A Minibinder Against PhoP

PhoP, the alkaline phosphatase synthesis transcriptional regulatory protein, is a bacterial response regulator. The site considered here combines a methionine-bearing helix with an adjacent strand and loops, bordered by charged side chains.

Target sequence: MSMNDWKILLVDDEEEFVSTLAERLSLRGIECRVAKDGEAGLAMIDQDQPDVVVLDMFMPGLKGNEVLRRIKERHPRVQVILLTGQGATKDAMEGMRLGAVDYMIKPLSIDELTAKIGEAVKAARK

Starting binder: NDSDERLRELLEQFEEAERILAEFIEERQNTRGTASPDERREQLRRIRVMAKRLNPVEAEIEALQ

All structures are computed models, and all outcomes are predictions drawn from them rather than measurements.

The binder has 65 residues, so every higher residue number below belongs to the target. Its first helix lies against target Thr89, Ala92 and Met93 and reaches Ile105. Its second covers Met96 and the stretch from Val101 to Tyr103. Both meet Arg97. Each trial mutates the incumbent, the best design so far.

1. A22R/R28D/L44A replaces binder Ala22, which rests on target Met93; Arg28, which forms a salt bridge with Asp102 near Lys116; and Leu44, which lies against Asp102. With these in place, the binder is predicted to bind far worse. Arg22 still meets Met93 and Asp28 hydrogen-bonds to Tyr103, but Ala44 hardly reaches Asp102. Thinner packing and a new negative charge near Asp102 may both contribute.

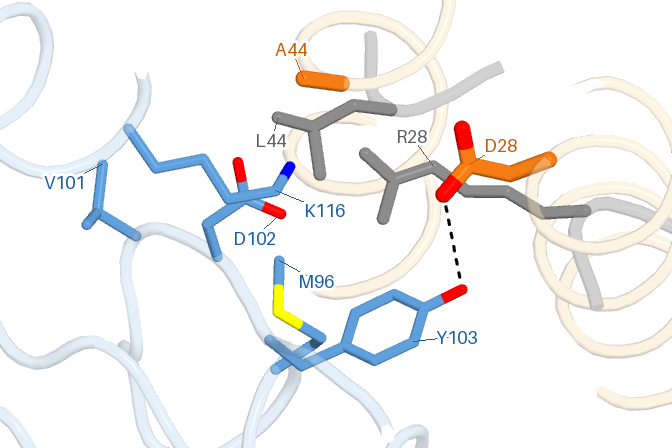
R28D and L44A near target Asp102, Tyr103 and Lys116, with old side chains gray, new ones orange and target residues blue. Dashes in these pictures mark polar contacts in a single prediction; the text follows the consensus of the predictions, so the two can differ.

2. A22T/R28Q puts neutral polar residues at the same Met93 contact and Asp102 salt bridge. With this pair, predicted binding weakens sharply. The model yields no reliable placement of the binder, so crowding by the branched threonine and altered charge near Asp102 remain conjectures.

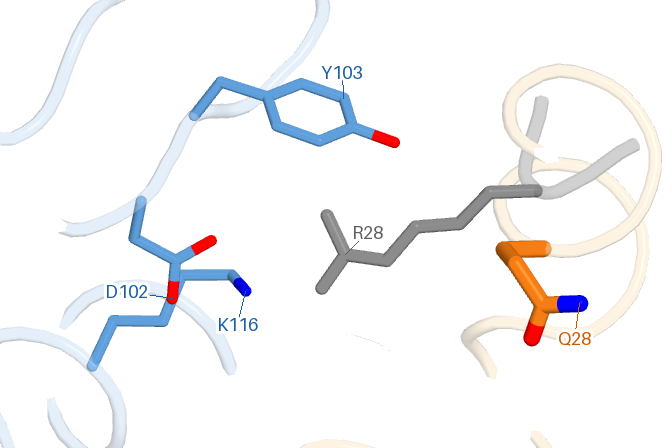
R28Q beside target Asp102, Tyr103 and Lys116.

3. A22M/I25L/E26N changes Ala22 on target Met93, Ile25 among Thr89, Ala92 and Met93, and Glu26 on Thr89. The set is expected to leave the binder holding much less tightly. No dependable complex emerges. Closely packed helices may not accommodate the added length and shifted branching.

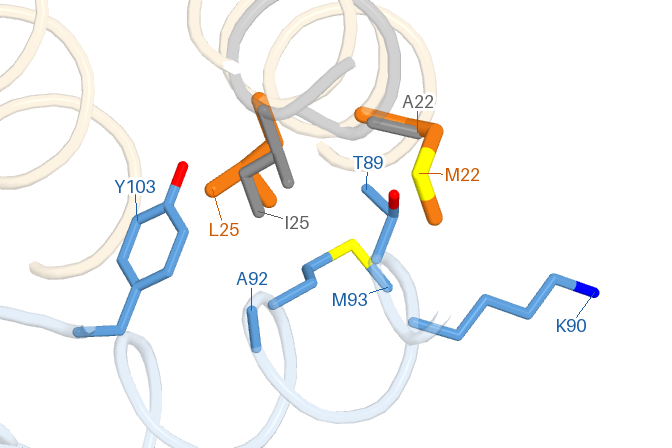
I25L and A22M against target Thr89, Ala92 and Met93.

4. F14Y/E26A/L54F alters Phe14 and Leu54, both against target Arg97, and trims Glu26 beside Thr89. With these in place, the modelled binder binds worse. Phe54 still meets Arg97, but Tyr14 and Ala26 make no lasting contact. Binder Ile47 also loses Tyr103, and Asn55 its hydrogen bond to the Arg97 backbone, suggesting that the second helix shifts.

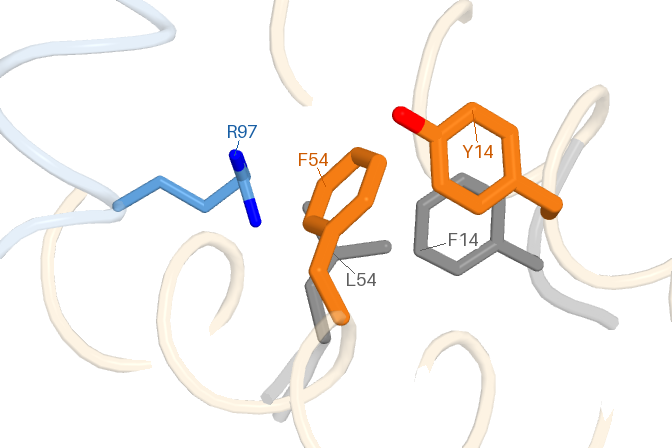
L54F and F14Y around target Arg97.

5. R28D/A51W/E58Y replaces Arg28 and Glu58, salt-bridged to target Asp102 and Arg97 respectively, and Ala51, which sits against Met96 and Arg97. With these mutations, computed binding falls steeply. The binder's position becomes uncertain. Tryptophan may be too large for the alanine's space, though two ion pairs are removed as well.

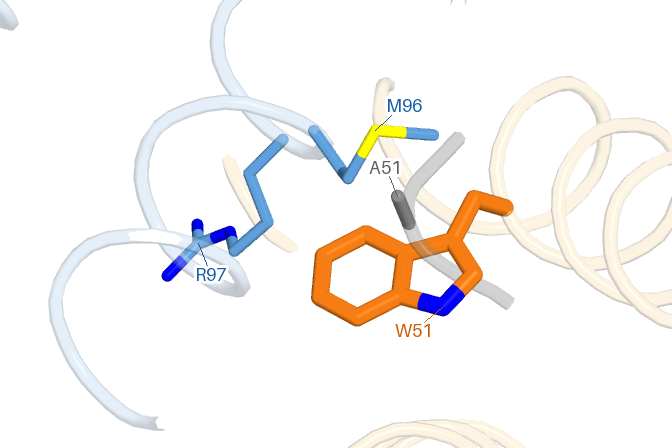
A51W beside target Met96 and Arg97.

6. L21F/R48T/A51E changes Leu21 on target Met93 and Arg97, Ala51 on Met96 and Arg97, and Arg48, which touches Met96 and hydrogen-bonds to the Val101 backbone. The prediction leaves the binder far less tightly bound, with no trustworthy arrangement to inspect. A carboxylate pressed against methionine could be costly, as could a rigid ring at position 21.

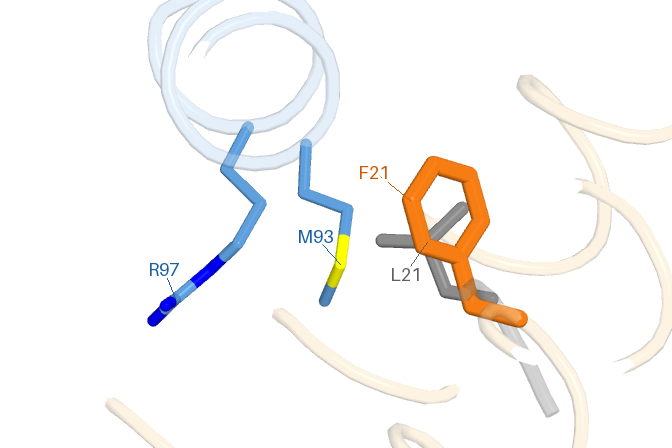
L21F laid onto the incumbent's pose, with target Met93 and Arg97.

7. L21I/L44F/L54W exchanges three binder leucines: Leu21 on target Met93 and Arg97, Leu44 on Asp102, and Leu54 on Arg97. So mutated, the binder is expected to bind far worse. It finds no convincing fit. All three replacements are hydrophobic, which suggests that shape matters here beyond mere greasiness.

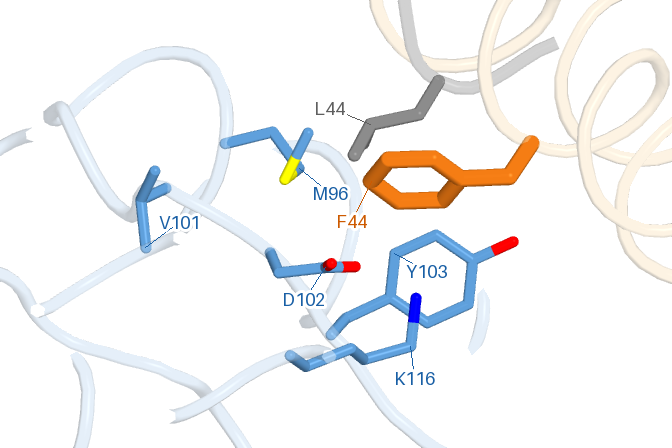
L44F near target Val101, Asp102 and Tyr103.

8. L21W/A22Y/R40N enlarges Leu21 and Ala22, both touching target Met93, and replaces Arg40, the salt-bridge partner of Glu112. With these changes, modelled binding weakens greatly. The complex is poorly defined, but two large rings beside one methionine could plausibly hold the helices apart.

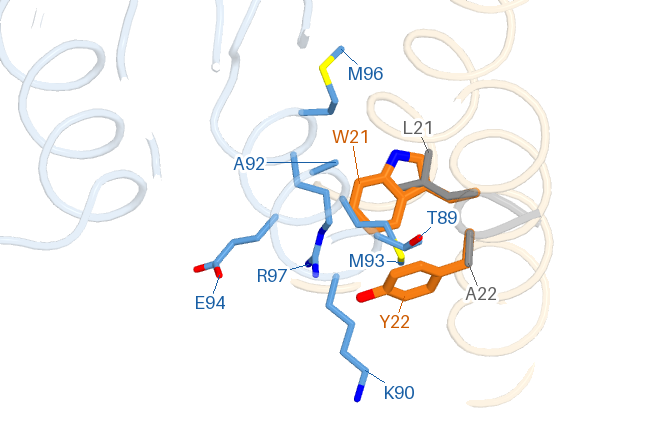
L21W and A22Y laid onto the incumbent's pose, with target Thr89, Met93 and Arg97.

9. L44F/A51R adds bulk at Leu44, against target Asp102, and Ala51, against Met96 and Arg97. The pair is predicted to leave the binder much more loosely bound. New contacts cannot be assigned. Arg51 might crowd the target helix and repel Arg97, although Phe44 may share the blame.

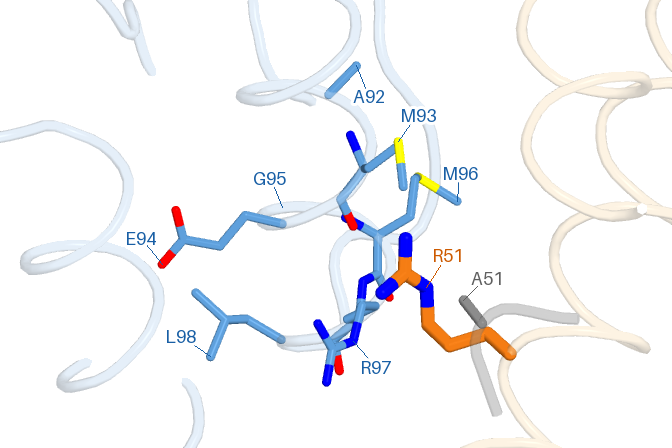
A51R laid onto the incumbent's pose, with target Met93, Met96 and Arg97.

10. R40H/L44M/N55D changes Arg40, paired with target Glu112; Leu44, on Asp102; and Asn55, hydrogen-bonded to the Arg97 backbone. With these in place, the binder is computed to bind far worse, and its placement is unreliable. Chemistry offers possible reasons: histidine is mostly uncharged, and aspartate lacks asparagine's side-chain hydrogen-bond donor.

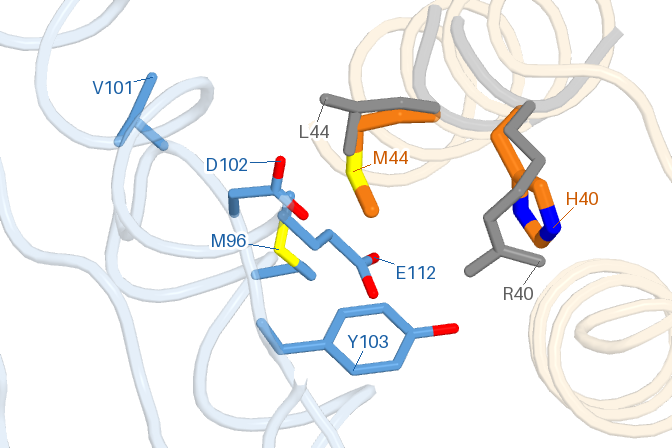
L44M and R40H near target Asp102, Tyr103 and Glu112.

11. Q29M/R32Q replaces Gln29, which leans on target Ile105, and the loop residue Arg32, which touches Ile105 and hydrogen-bonds to the backbones of Ile105 and Pro107. With this pair, predicted binding improves, and the variant becomes the incumbent. Met29 covers both Tyr103 and Ile105, while Gln32 keeps the Ile105 backbone bond. New hydrogen bonds join the binder's Ile25 backbone to Tyr103 and its Asn30 to Gln86. Methionine probably suits this nonpolar patch, though neither mutation is tested alone.

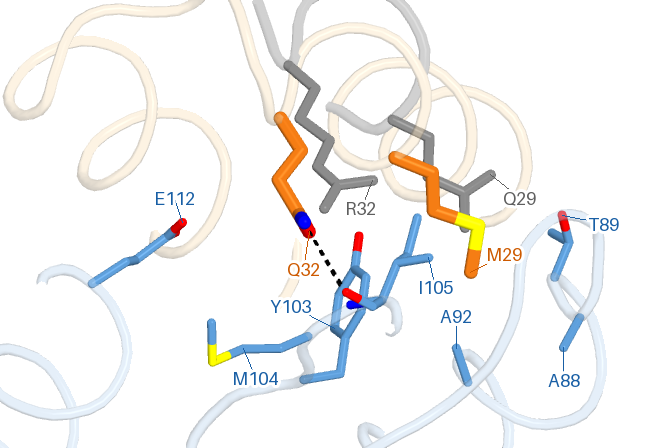
Q29M and R32Q beside target Tyr103, Met104 and Ile105.

12. R28E/L54Y reverses the charge of Arg28, which pairs with target Asp102 and now touches Tyr103, and enlarges Leu54 on Arg97. The expected result is a binder held far less tightly. No clear binding geometry appears. Repulsion from Asp102 and crowding at Arg97 would both agree with the earlier acids at 28 and rings at 54.

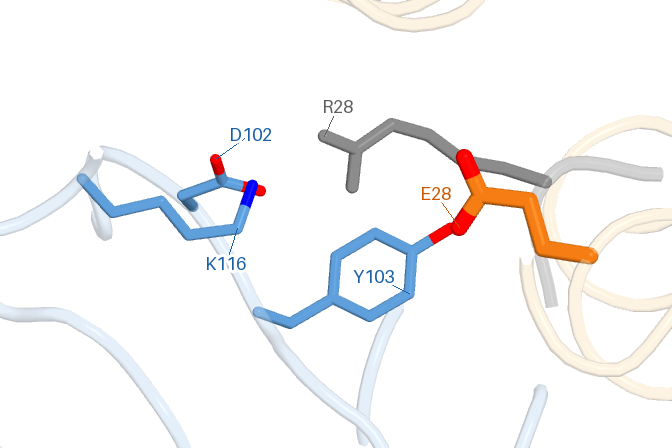
R28E laid onto the incumbent's pose, with target Asp102, Tyr103 and Lys116.

13. R40I/I47L replaces Arg40, still paired with target Glu112, and Ile47, which contacts Met96 and Tyr103. With both in place, the binder is predicted to bind far worse. The model cannot seat it with confidence, so the lost charge and the altered branching remain equally open explanations.

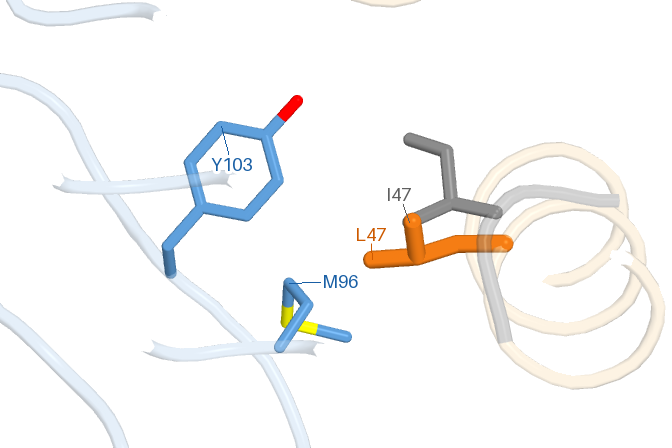
I47L laid onto the incumbent's pose, with target Met96 and Tyr103.

14. E5P/R28G/R48K changes Glu5, which has no stable target contact; Arg28, engaged with Asp102 and Tyr103 but close to the like-charged Lys116; and Arg48, now only grazing Met96 and Val101. With these, computed binding improves, and all three pass into the new incumbent. Lys48 lies against Met96 and Val101 and hydrogen-bonds to the Val101 backbone. Gly28 just brushes Tyr103, and binder Arg40 trades Glu112 for Asp102. Met29 gains Ala88 and Gln32 gains Met104, while Ala51 loses Met96. Glycine may make room for Arg40 to take over the salt bridge, but the credit cannot be divided. Pro5 forms no steady contact.

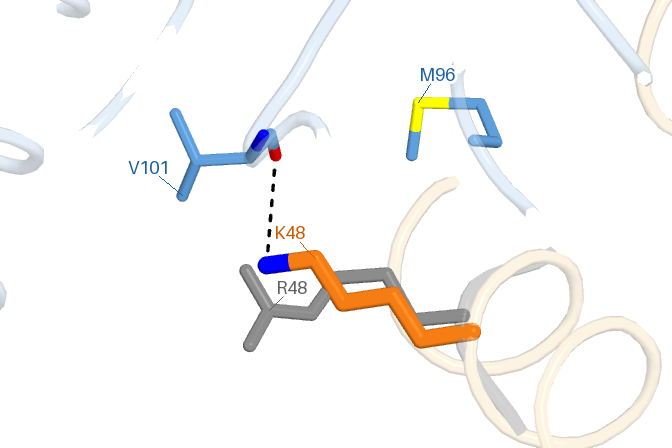
R48K beside target Met96 and Val101.

15. L21A/I47V/L54V shortens Leu21 on target Met93 and Arg97, Ile47 on Met96 and Tyr103, and Leu54 on Arg97. In the model, this leaves the binder far less tightly bound. Ala21 retains only Met93 and Val47 only Met96, while Val54 still reaches Arg97. Target Thr89 loses binder Glu26 and gains Met29. Reduced hydrophobic burial is the likely cost.

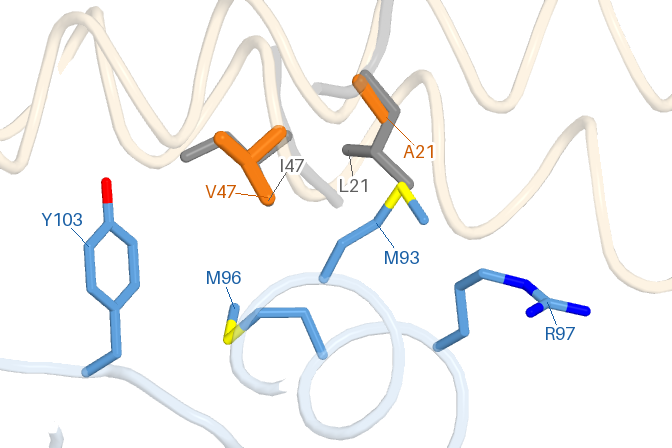
I47V and L21A near target Met93, Met96, Arg97 and Tyr103.

16. R19A/M50Q/L54V changes Arg19 and Met50, neither in steady contact with the target, and Leu54 on Arg97. With these in place, the binder is predicted to bind about the same, and the incumbent stays. Val54 keeps Arg97, while Ala19 and Gln50 remain unengaged. Binder Glu18 gains a salt bridge to Arg97 and the Gly33 backbone a hydrogen bond to Glu112, perhaps offsetting Phe14's loss of Arg97 and Met29's of Ala88. This tolerance of L54V points to L21A, I47V or both as the trouble in trial 15.

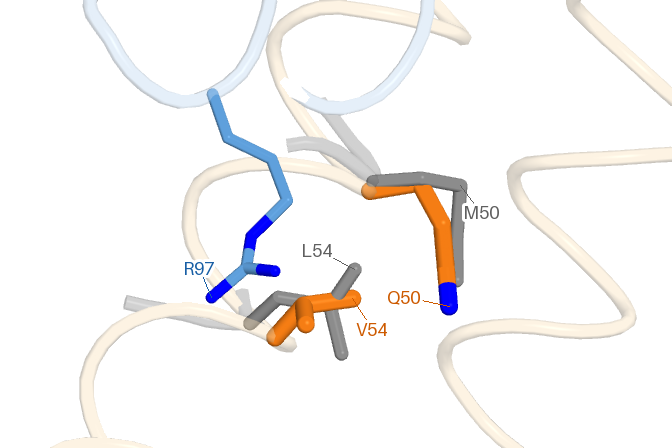
L54V and M50Q with target Arg97.

The best design comes from trial 14 and carries E5P/R28G/Q29M/R32Q/R48K. It is predicted to bind far better than the starting binder, and its interface is modelled with confidence.

Final binder: NDSDPRLRELLEQFEEAERILAEFIEEGMNTQGTASPDERREQLRRIKVMAKRLNPVEAEIEALQ

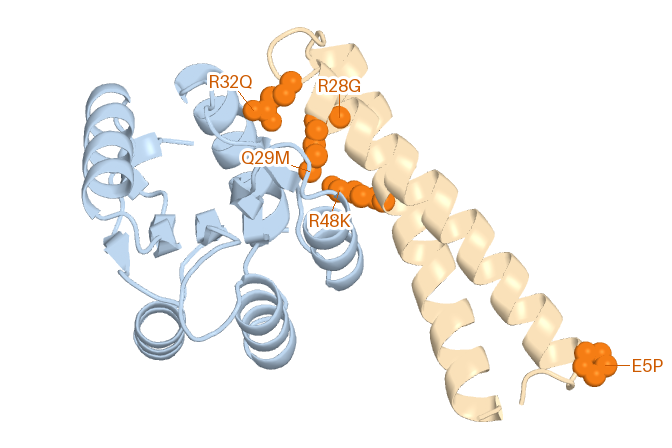
The final complex, with the target pale blue, the binder pale orange and side chains that differ from the start as orange spheres.

The predictions favor a closely fitted aliphatic core, with binder Leu21, Ile25 and Ile47 covering target Met93, Met96 and Tyr103, and small residues at 22 and 51. Along the target strand, they favor a flexible nonpolar side chain at 29, leucine at 44, and backbone hydrogen bonds from Gln32 and Lys48. Target Asp102 appears to prefer a positive partner, which Arg40 can supply when position 28 is glycine. Target Arg97 is held by Phe14, an aliphatic residue at 54, the amide of Asn55 and the charge of Glu58.

The predictions disfavor acids at binder position 28, larger residues at 22 or 51, aromatic rings at 21, 44 or 54, loss of Arg40, and shortening or rebranching the core. Each of these warnings is inferred from mutations made in combination.